Scientist: How does a binder grip a surface that mixes acidic side chains with hydrophobic patches and exposed strand backbone? That is the problem on this ATP-binding protein from Winkia, and our binder is a nanobody, numbered sequentially along its chain.

The target sequence is: MKIKIGLRENSRELIVKTDLDAQALAQEISAAAKEARALVFEAEKQDTVILPATGIAYVQVVTEEPRKVGFGL

The starting nanobody is: QVQLQESGGGLVQAGGSLRLSCATSTHISNINSMAWFRQAPGKEREFVAVLRLKTGITDYANSVKNRFTISRDNAKNTVYLQMNSLKPEDTAVYYCAAGNNTVMLTLAKDYDNWGQGTQVTVSS

Co-folded model of the target and the binder:
Amino acid sequence: MKIKIGLRENSRELIVKTDLDAQALAQEISAAAKEARALVFEAEKQDTVILPATGIAYVQVVTEEPRKVGFGL
Amino acid sequence: QVQLQESGGGLVQAGGSLRLSCATSTHISNINSMAWFRQAPGKEREFVAVLRLKTGITDYANSVKNRFTISRDNAKNTVYLQMNSLKPEDTAVYYCAAGNNTVMLTLAKDYDNWGQGTQVTVSS
Repeated sequence: MKIKIGLRENSRELIVKTDLDAQALAQEISAAAKEARALVFEAEKQDTVILPATGIAYVQVVTEEPRKVGFGL
Repeated sequence: QVQLQESGGGLVQAGGSLRLSCATSTHISNINSMAWFRQAPGKEREFVAVLRLKTGITDYANSVKNRFTISRDNAKNTVYLQMNSLKPEDTAVYYCAAGNNTVMLTLAKDYDNWGQGTQVTVSS
């Protein structure tokens, strides 16, 4: 799953891949924020992202299109 | 499927220490996270500590921070929970869990590989 993370007081977004589904991610974010813990994302071929949960403004789940049709030929 | 076995539980007086062990059936290099949870009677399983085995990053529940330390011994395929300054509130069954997710997980529902648990009883 590809996500865009909006940061408090920062206009830039982080782009992160995760193998966690959207519902599980939402619950892990909520739990981490309640205790002021960090989220840690460690995907292969991706830099490790350590992110204070209280620094998150929003998370956007990127909907990947199903199989692309017809335009590369 | 990784098999996990906890040991080291027992009865201890308040202010005392215990070290829990979690032995794995596979080399821990094949595991992304090891975590400890605990369950007191009548309560849900709660997060205690997590270790990301690739990076060594750890985190703790606020209730145990600065008293408990998660660590590992790669040669023994074992993860430890050193519990210091124990309180009666720490009385619970302690479970180890293993996960291969790329995110550090702190909720019990996100783990599907569990040990059988070891009882820790802290007397006042």

Colleague: Every structure and binding outcome here is a prediction, with nothing measured. The nanobody's CDR3 pairs with target backbone at Val40 and Glu42 and lies against the helix bearing Glu28, while CDR2 reaches Glu42 and Arg37.

Scientist: What does T102Y/L105T/K109E do in CDR3?

Colleague: It is predicted to bind far worse, with no reliable pose. Originally, binder Thr102 hydrogen-bonds to target Asp19, Leu105 rests on Leu20 and Glu28, and Lys109 hydrogen-bonds to Gln27. Added bulk, lost hydrophobic surface or new negative charge could each be responsible.

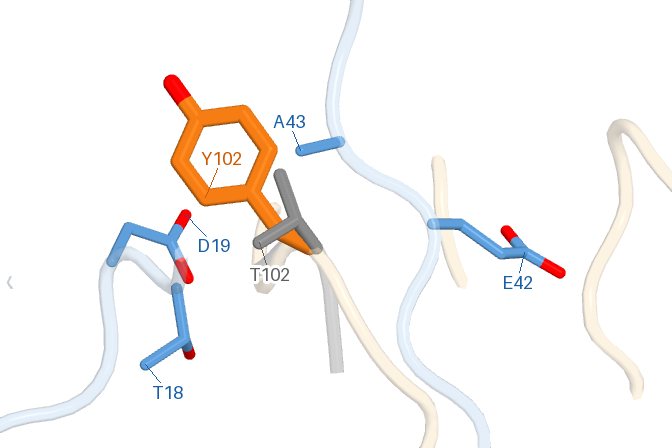
T102Y is overlaid on the earlier pose near target Asp19, Glu42 and Ala43, with the old side chain gray, the new one orange and target residues blue. Dashes in these pictures mark polar contacts in a single prediction; a bond that most other predictions lack is treated as absent in the text.

Scientist: What about N101K, also in CDR3?

Colleague: That is expected to help. Asn101 only grazes target Asp19 and Leu20, whereas lysine lies against both and hydrogen-bonds to the Asp19 backbone. Its longer reach probably suits this loop, and it carries forward.

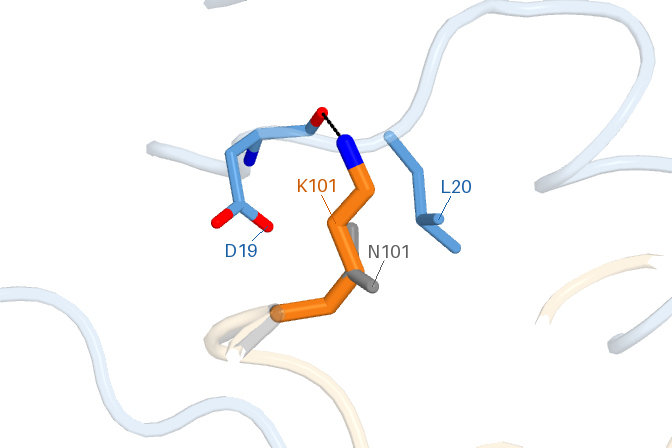
N101K is shown with target Asp19 and Leu20.

Scientist: How does I57Y/T102K/L107T fare?

Colleague: It is expected to hurt badly, and no dependable pose emerges. It alters three contacts at once: binder Ile57 on target Val40 and Ile50, Thr102 on Asp19, and Leu107 on the helix. Their effects cannot be separated.

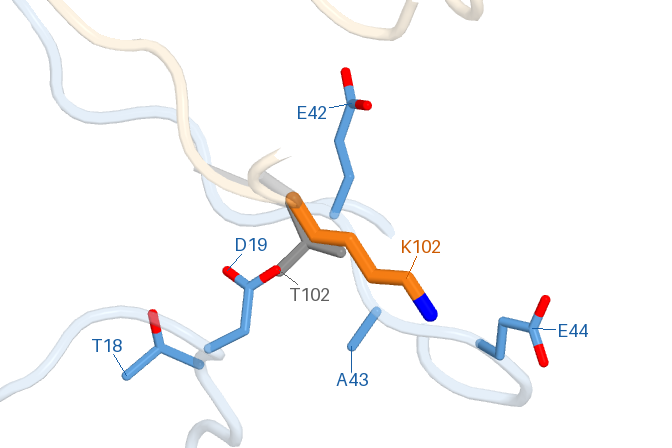
T102K is shown near target Asp19, Glu42 and Ala43.

Scientist: And V103A in the middle of CDR3?

Colleague: The modelled interaction gets weaker. Alanine still touches target Leu20 and Phe41, but with two fewer carbons it presumably fills that hydrophobic patch less well. Binder Lys101 also loses its hydrogen bond to Asp19, although Thr102 gains one.

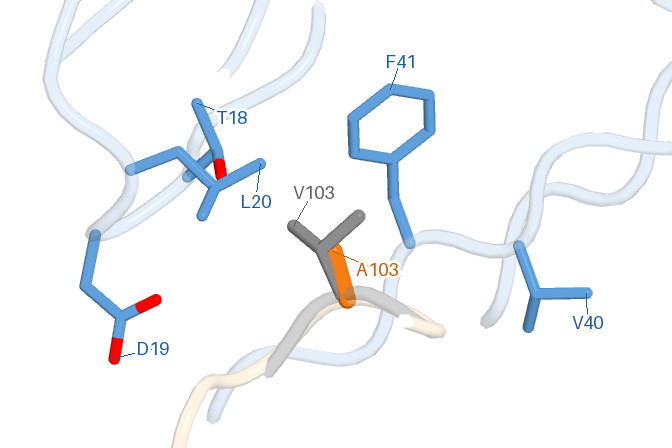
V103A is shown with target Leu20 and Phe41.

Scientist: What happens with T102D?

Colleague: It is expected to enhance affinity. Aspartate keeps threonine's backbone pairing with target Glu42, still hydrogen-bonds to Asp19, and adds packing and a hydrogen bond at Thr18. Those gains apparently outweigh the like charge of Asp19 and the loss of binder Lys101's hydrogen bond. The best design so far now carries N101K/T102D.

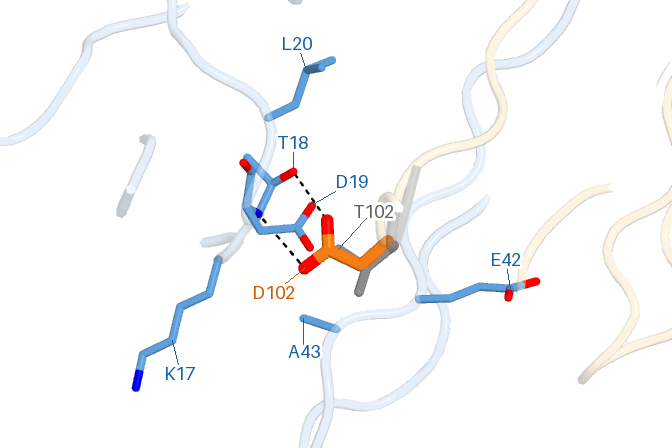
T102D is shown among target Thr18, Asp19, Glu42 and Ala43.

Scientist: Where does D59Q/K101Y/D102H leave us?

Colleague: With a much weaker modelled interaction. Gln59 in CDR2 gains a hydrogen bond to target Ala38's backbone, and Tyr101 covers the same residues as lysine, but His102 loses Thr18. That loss may matter, though no substitution is isolated.

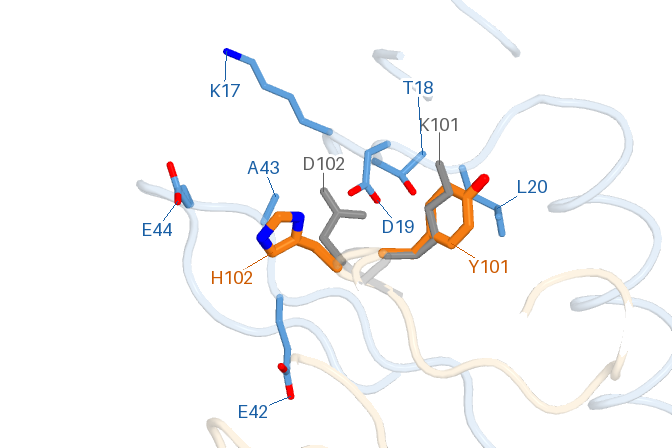
D102H and K101Y are shown near target Thr18, Asp19 and Leu20.

Scientist: What does T55S do in CDR2?

Colleague: Predicted binding is essentially unchanged. Serine keeps the hydrogen bond to target Glu42 but loses threonine's packing there, so the methyl group seems to add little. Thr55 stays.

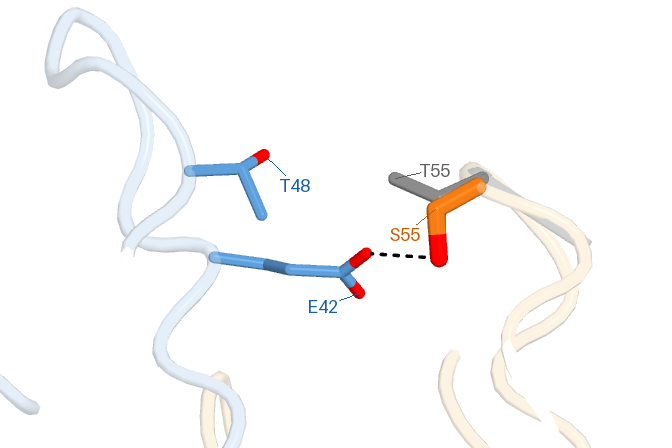
T55S is shown with target Glu42 and Thr48.

Scientist: How about K101R/D102Y/D110F?

Colleague: This variant is predicted to bind much worse. Arg101 hydrogen-bonds to target Asp19's backbone but leaves Leu20, and Tyr102 gives up Thr18. Phe110 removes an acid near Glu28 and rests on Ala24 and Gln27, yet any benefit is swamped in the combination.

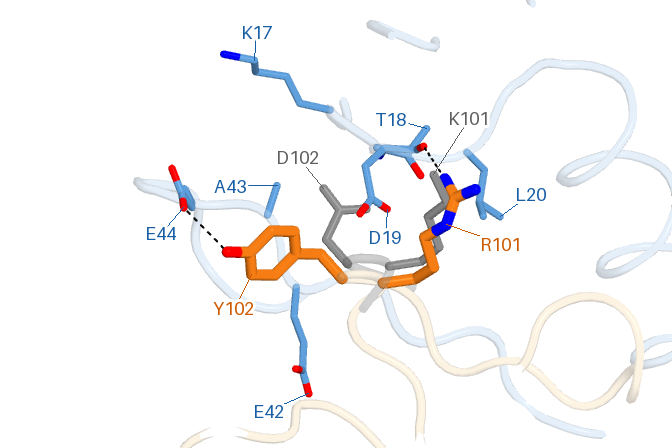
D102Y and K101R are shown near target Thr18, Asp19 and Leu20.

Scientist: And R52K in CDR2?

Colleague: It is expected to reduce affinity. Lysine still touches target Glu42, but the salt bridge disappears. Positive charge alone seems insufficient: arginine's longer side chain and broad guanidinium probably meet the carboxylate better.

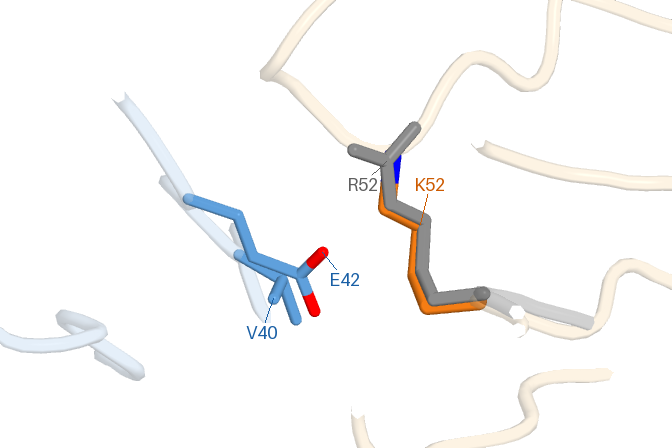
R52K is shown with target Val40 and Glu42.

Scientist: What comes of K54S/D102S/L107I?

Colleague: The modelled interaction weakens sharply. Binder position 54 hardly meets the target either way, but Ser102 loses target Thr18 and Ala43, and Ile107 loses Ala31. CDR2 also loosens its hold on Glu42, while binder Asp59 gains a salt bridge to Arg37. No single substitution can take the blame.

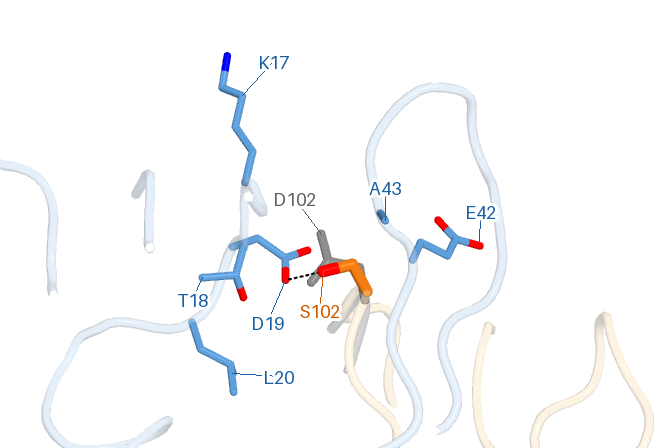
D102S is shown among target Thr18, Asp19, Glu42 and Ala43.

Scientist: What about T55H?

Colleague: It makes no appreciable difference to predicted binding. Histidine trades threonine's packing and hydrogen bond at target Glu42 for the same pair at Thr48, apparently an even exchange. The best design so far is unchanged.

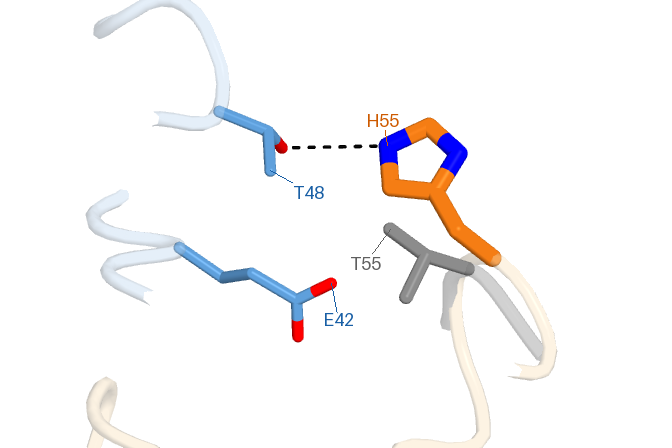
T55H is shown with target Glu42 and Thr48.

Scientist: And D102N?

Colleague: That is expected to hurt. Asparagine keeps aspartate's hydrogen bonds and removes the like charge beside target Asp19, while binder Lys101 slips off Leu20. The contacts don't clearly explain the result, but it suggests the carboxylate itself matters, beyond reaching Thr18.

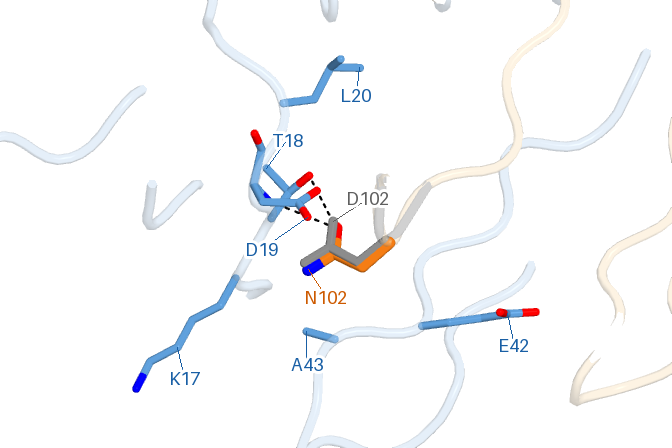
D102N is shown near target Lys17, Thr18 and Asp19.

Scientist: How does T55H/G99D/D110H compare?

Colleague: It is predicted to bind better, and all three carry forward. His55 meets target Thr48, and position 99 has no stable target contact before or after. His110 replaces an acid beside Glu28, packs against Ala24 and Glu28, and hydrogen-bonds to Gln27 and Glu28. Binder Lys101 regains its bond to Asp19 but leaves Leu20, and framework Asn62 adds one to Glu35. Swapping repulsion for hydrogen bonds is a plausible explanation, but neither D110H nor G99D is tested alone.

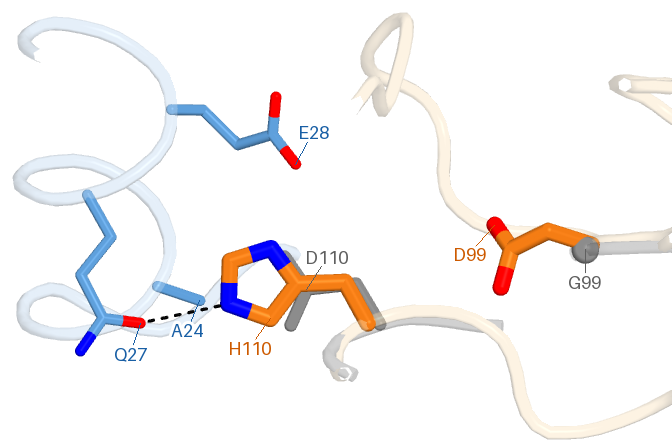
D110H and G99D are shown with target Ala24, Gln27 and Glu28.

Scientist: What does K101R do on that background?

Colleague: The modelled interaction holds about level. Arginine loses the hydrogen bond to target Asp19's backbone but picks up Leu20. Either long, basic side chain seems acceptable, and lysine remains.

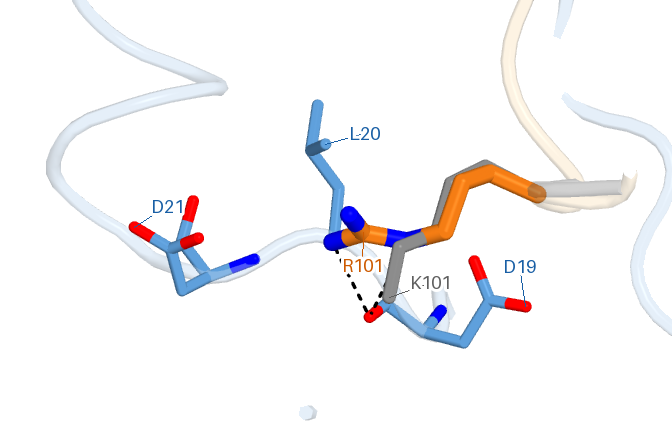
K101R is shown with target Asp19, Leu20 and Asp21.

Scientist: And K109I?

Colleague: Little change in affinity is expected. Isoleucine only brushes target Gln27, where lysine makes a hydrogen bond, so that bond probably contributes little. Lys109 is retained.

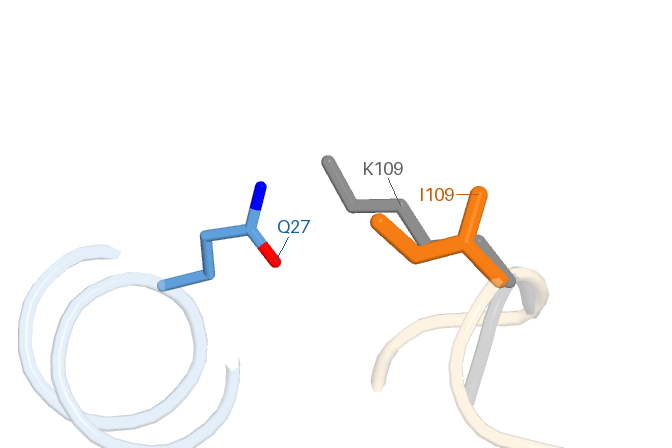
K109I is shown with target Gln27.

Scientist: What follows from L105N?

Colleague: Predicted binding gets worse. Asparagine still touches target Glu28 but loses Leu20, and binder Asn62 and Lys101 each drop a hydrogen bond. A polar amide is probably a poor substitute for leucine against this hydrophobic patch.

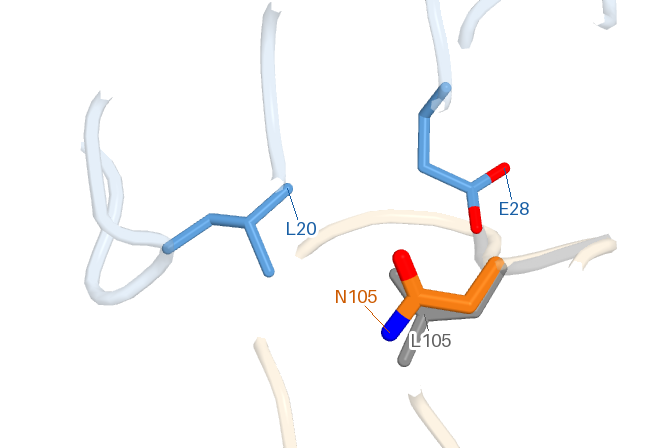
L105N is shown with target Leu20 and Glu28.

Scientist: How does L107Y do?

Colleague: It is expected to lower affinity. Leucine nestles against target Gln27, Glu28 and Ala31. Tyrosine keeps the backbone hydrogen bond to Glu28 but packs only on Gln27, suggesting that its ring fits this helix face poorly.

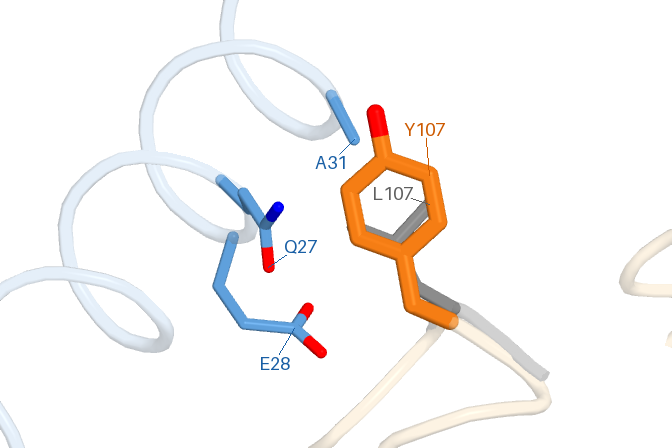
L107Y is shown with target Gln27, Glu28 and Ala31.

Scientist: What about D59T?

Colleague: It is predicted to bind far worse, and the model finds no trustworthy pose. Binder Asp59 lies against target Arg37, so losing negative charge or adding a branch there may be disruptive. That one contact hardly explains so large an effect.

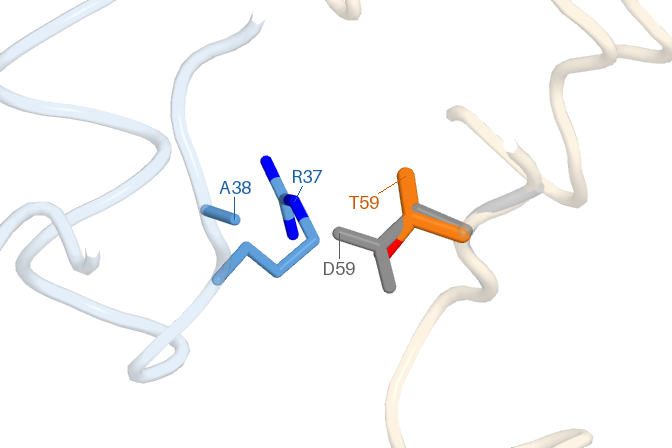
D59T is overlaid on the earlier pose beside target Arg37 and Ala38.

Scientist: Which design is best overall?

Colleague: The one carrying T55H/G99D/N101K/T102D/D110H, which has a confidently modelled interface and is predicted to bind far better than the start.

Its sequence is: QVQLQESGGGLVQAGGSLRLSCATSTHISNINSMAWFRQAPGKEREFVAVLRLKHGITDYANSVKNRFTISRDNAKNTVYLQMNSLKPEDTAVYYCAADNKDVMLTLAKHYDNWGQGTQVTVSS

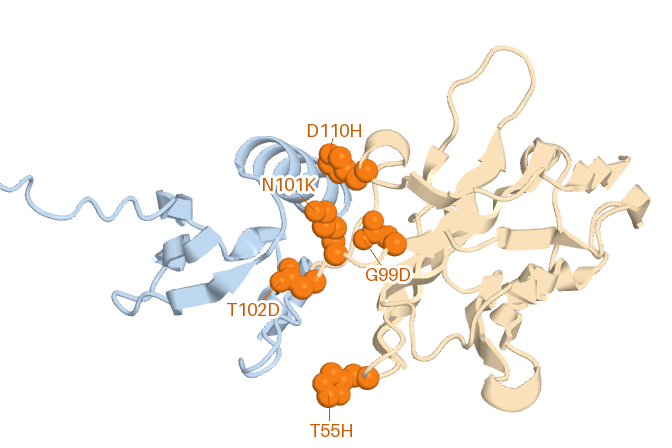
The whole final complex shows the target in pale blue and the binder in pale orange, with side chains that differ from the start as orange spheres.

Scientist: So what does this target want from a binder?

Colleague: The predictions favor a CDR3 that pairs its backbone with target Val40 and Glu42 and supplies aliphatic side chains: Val103 against Leu20 and Phe41, Leu105 against Leu20, and Leu107 along the helix. At the target's Thr18 and Asp19, they favor lysine or arginine at binder position 101 and aspartate at 102. In CDR2, they favor Arg52 for target Glu42 and Asp59 beside Arg37. Histidine at 110 appears to suit Gln27 and Glu28, though only combined evidence supports it, and positions 55 and 109 tolerate the changes tried.

They argue against shrinking Val103, making Leu105 polar, putting tyrosine at 107, or trading Arg52 for lysine, Asp59 for threonine or Asp102 for asparagine. Large side chains at 102 are also suspect, though they appear only alongside other substitutions.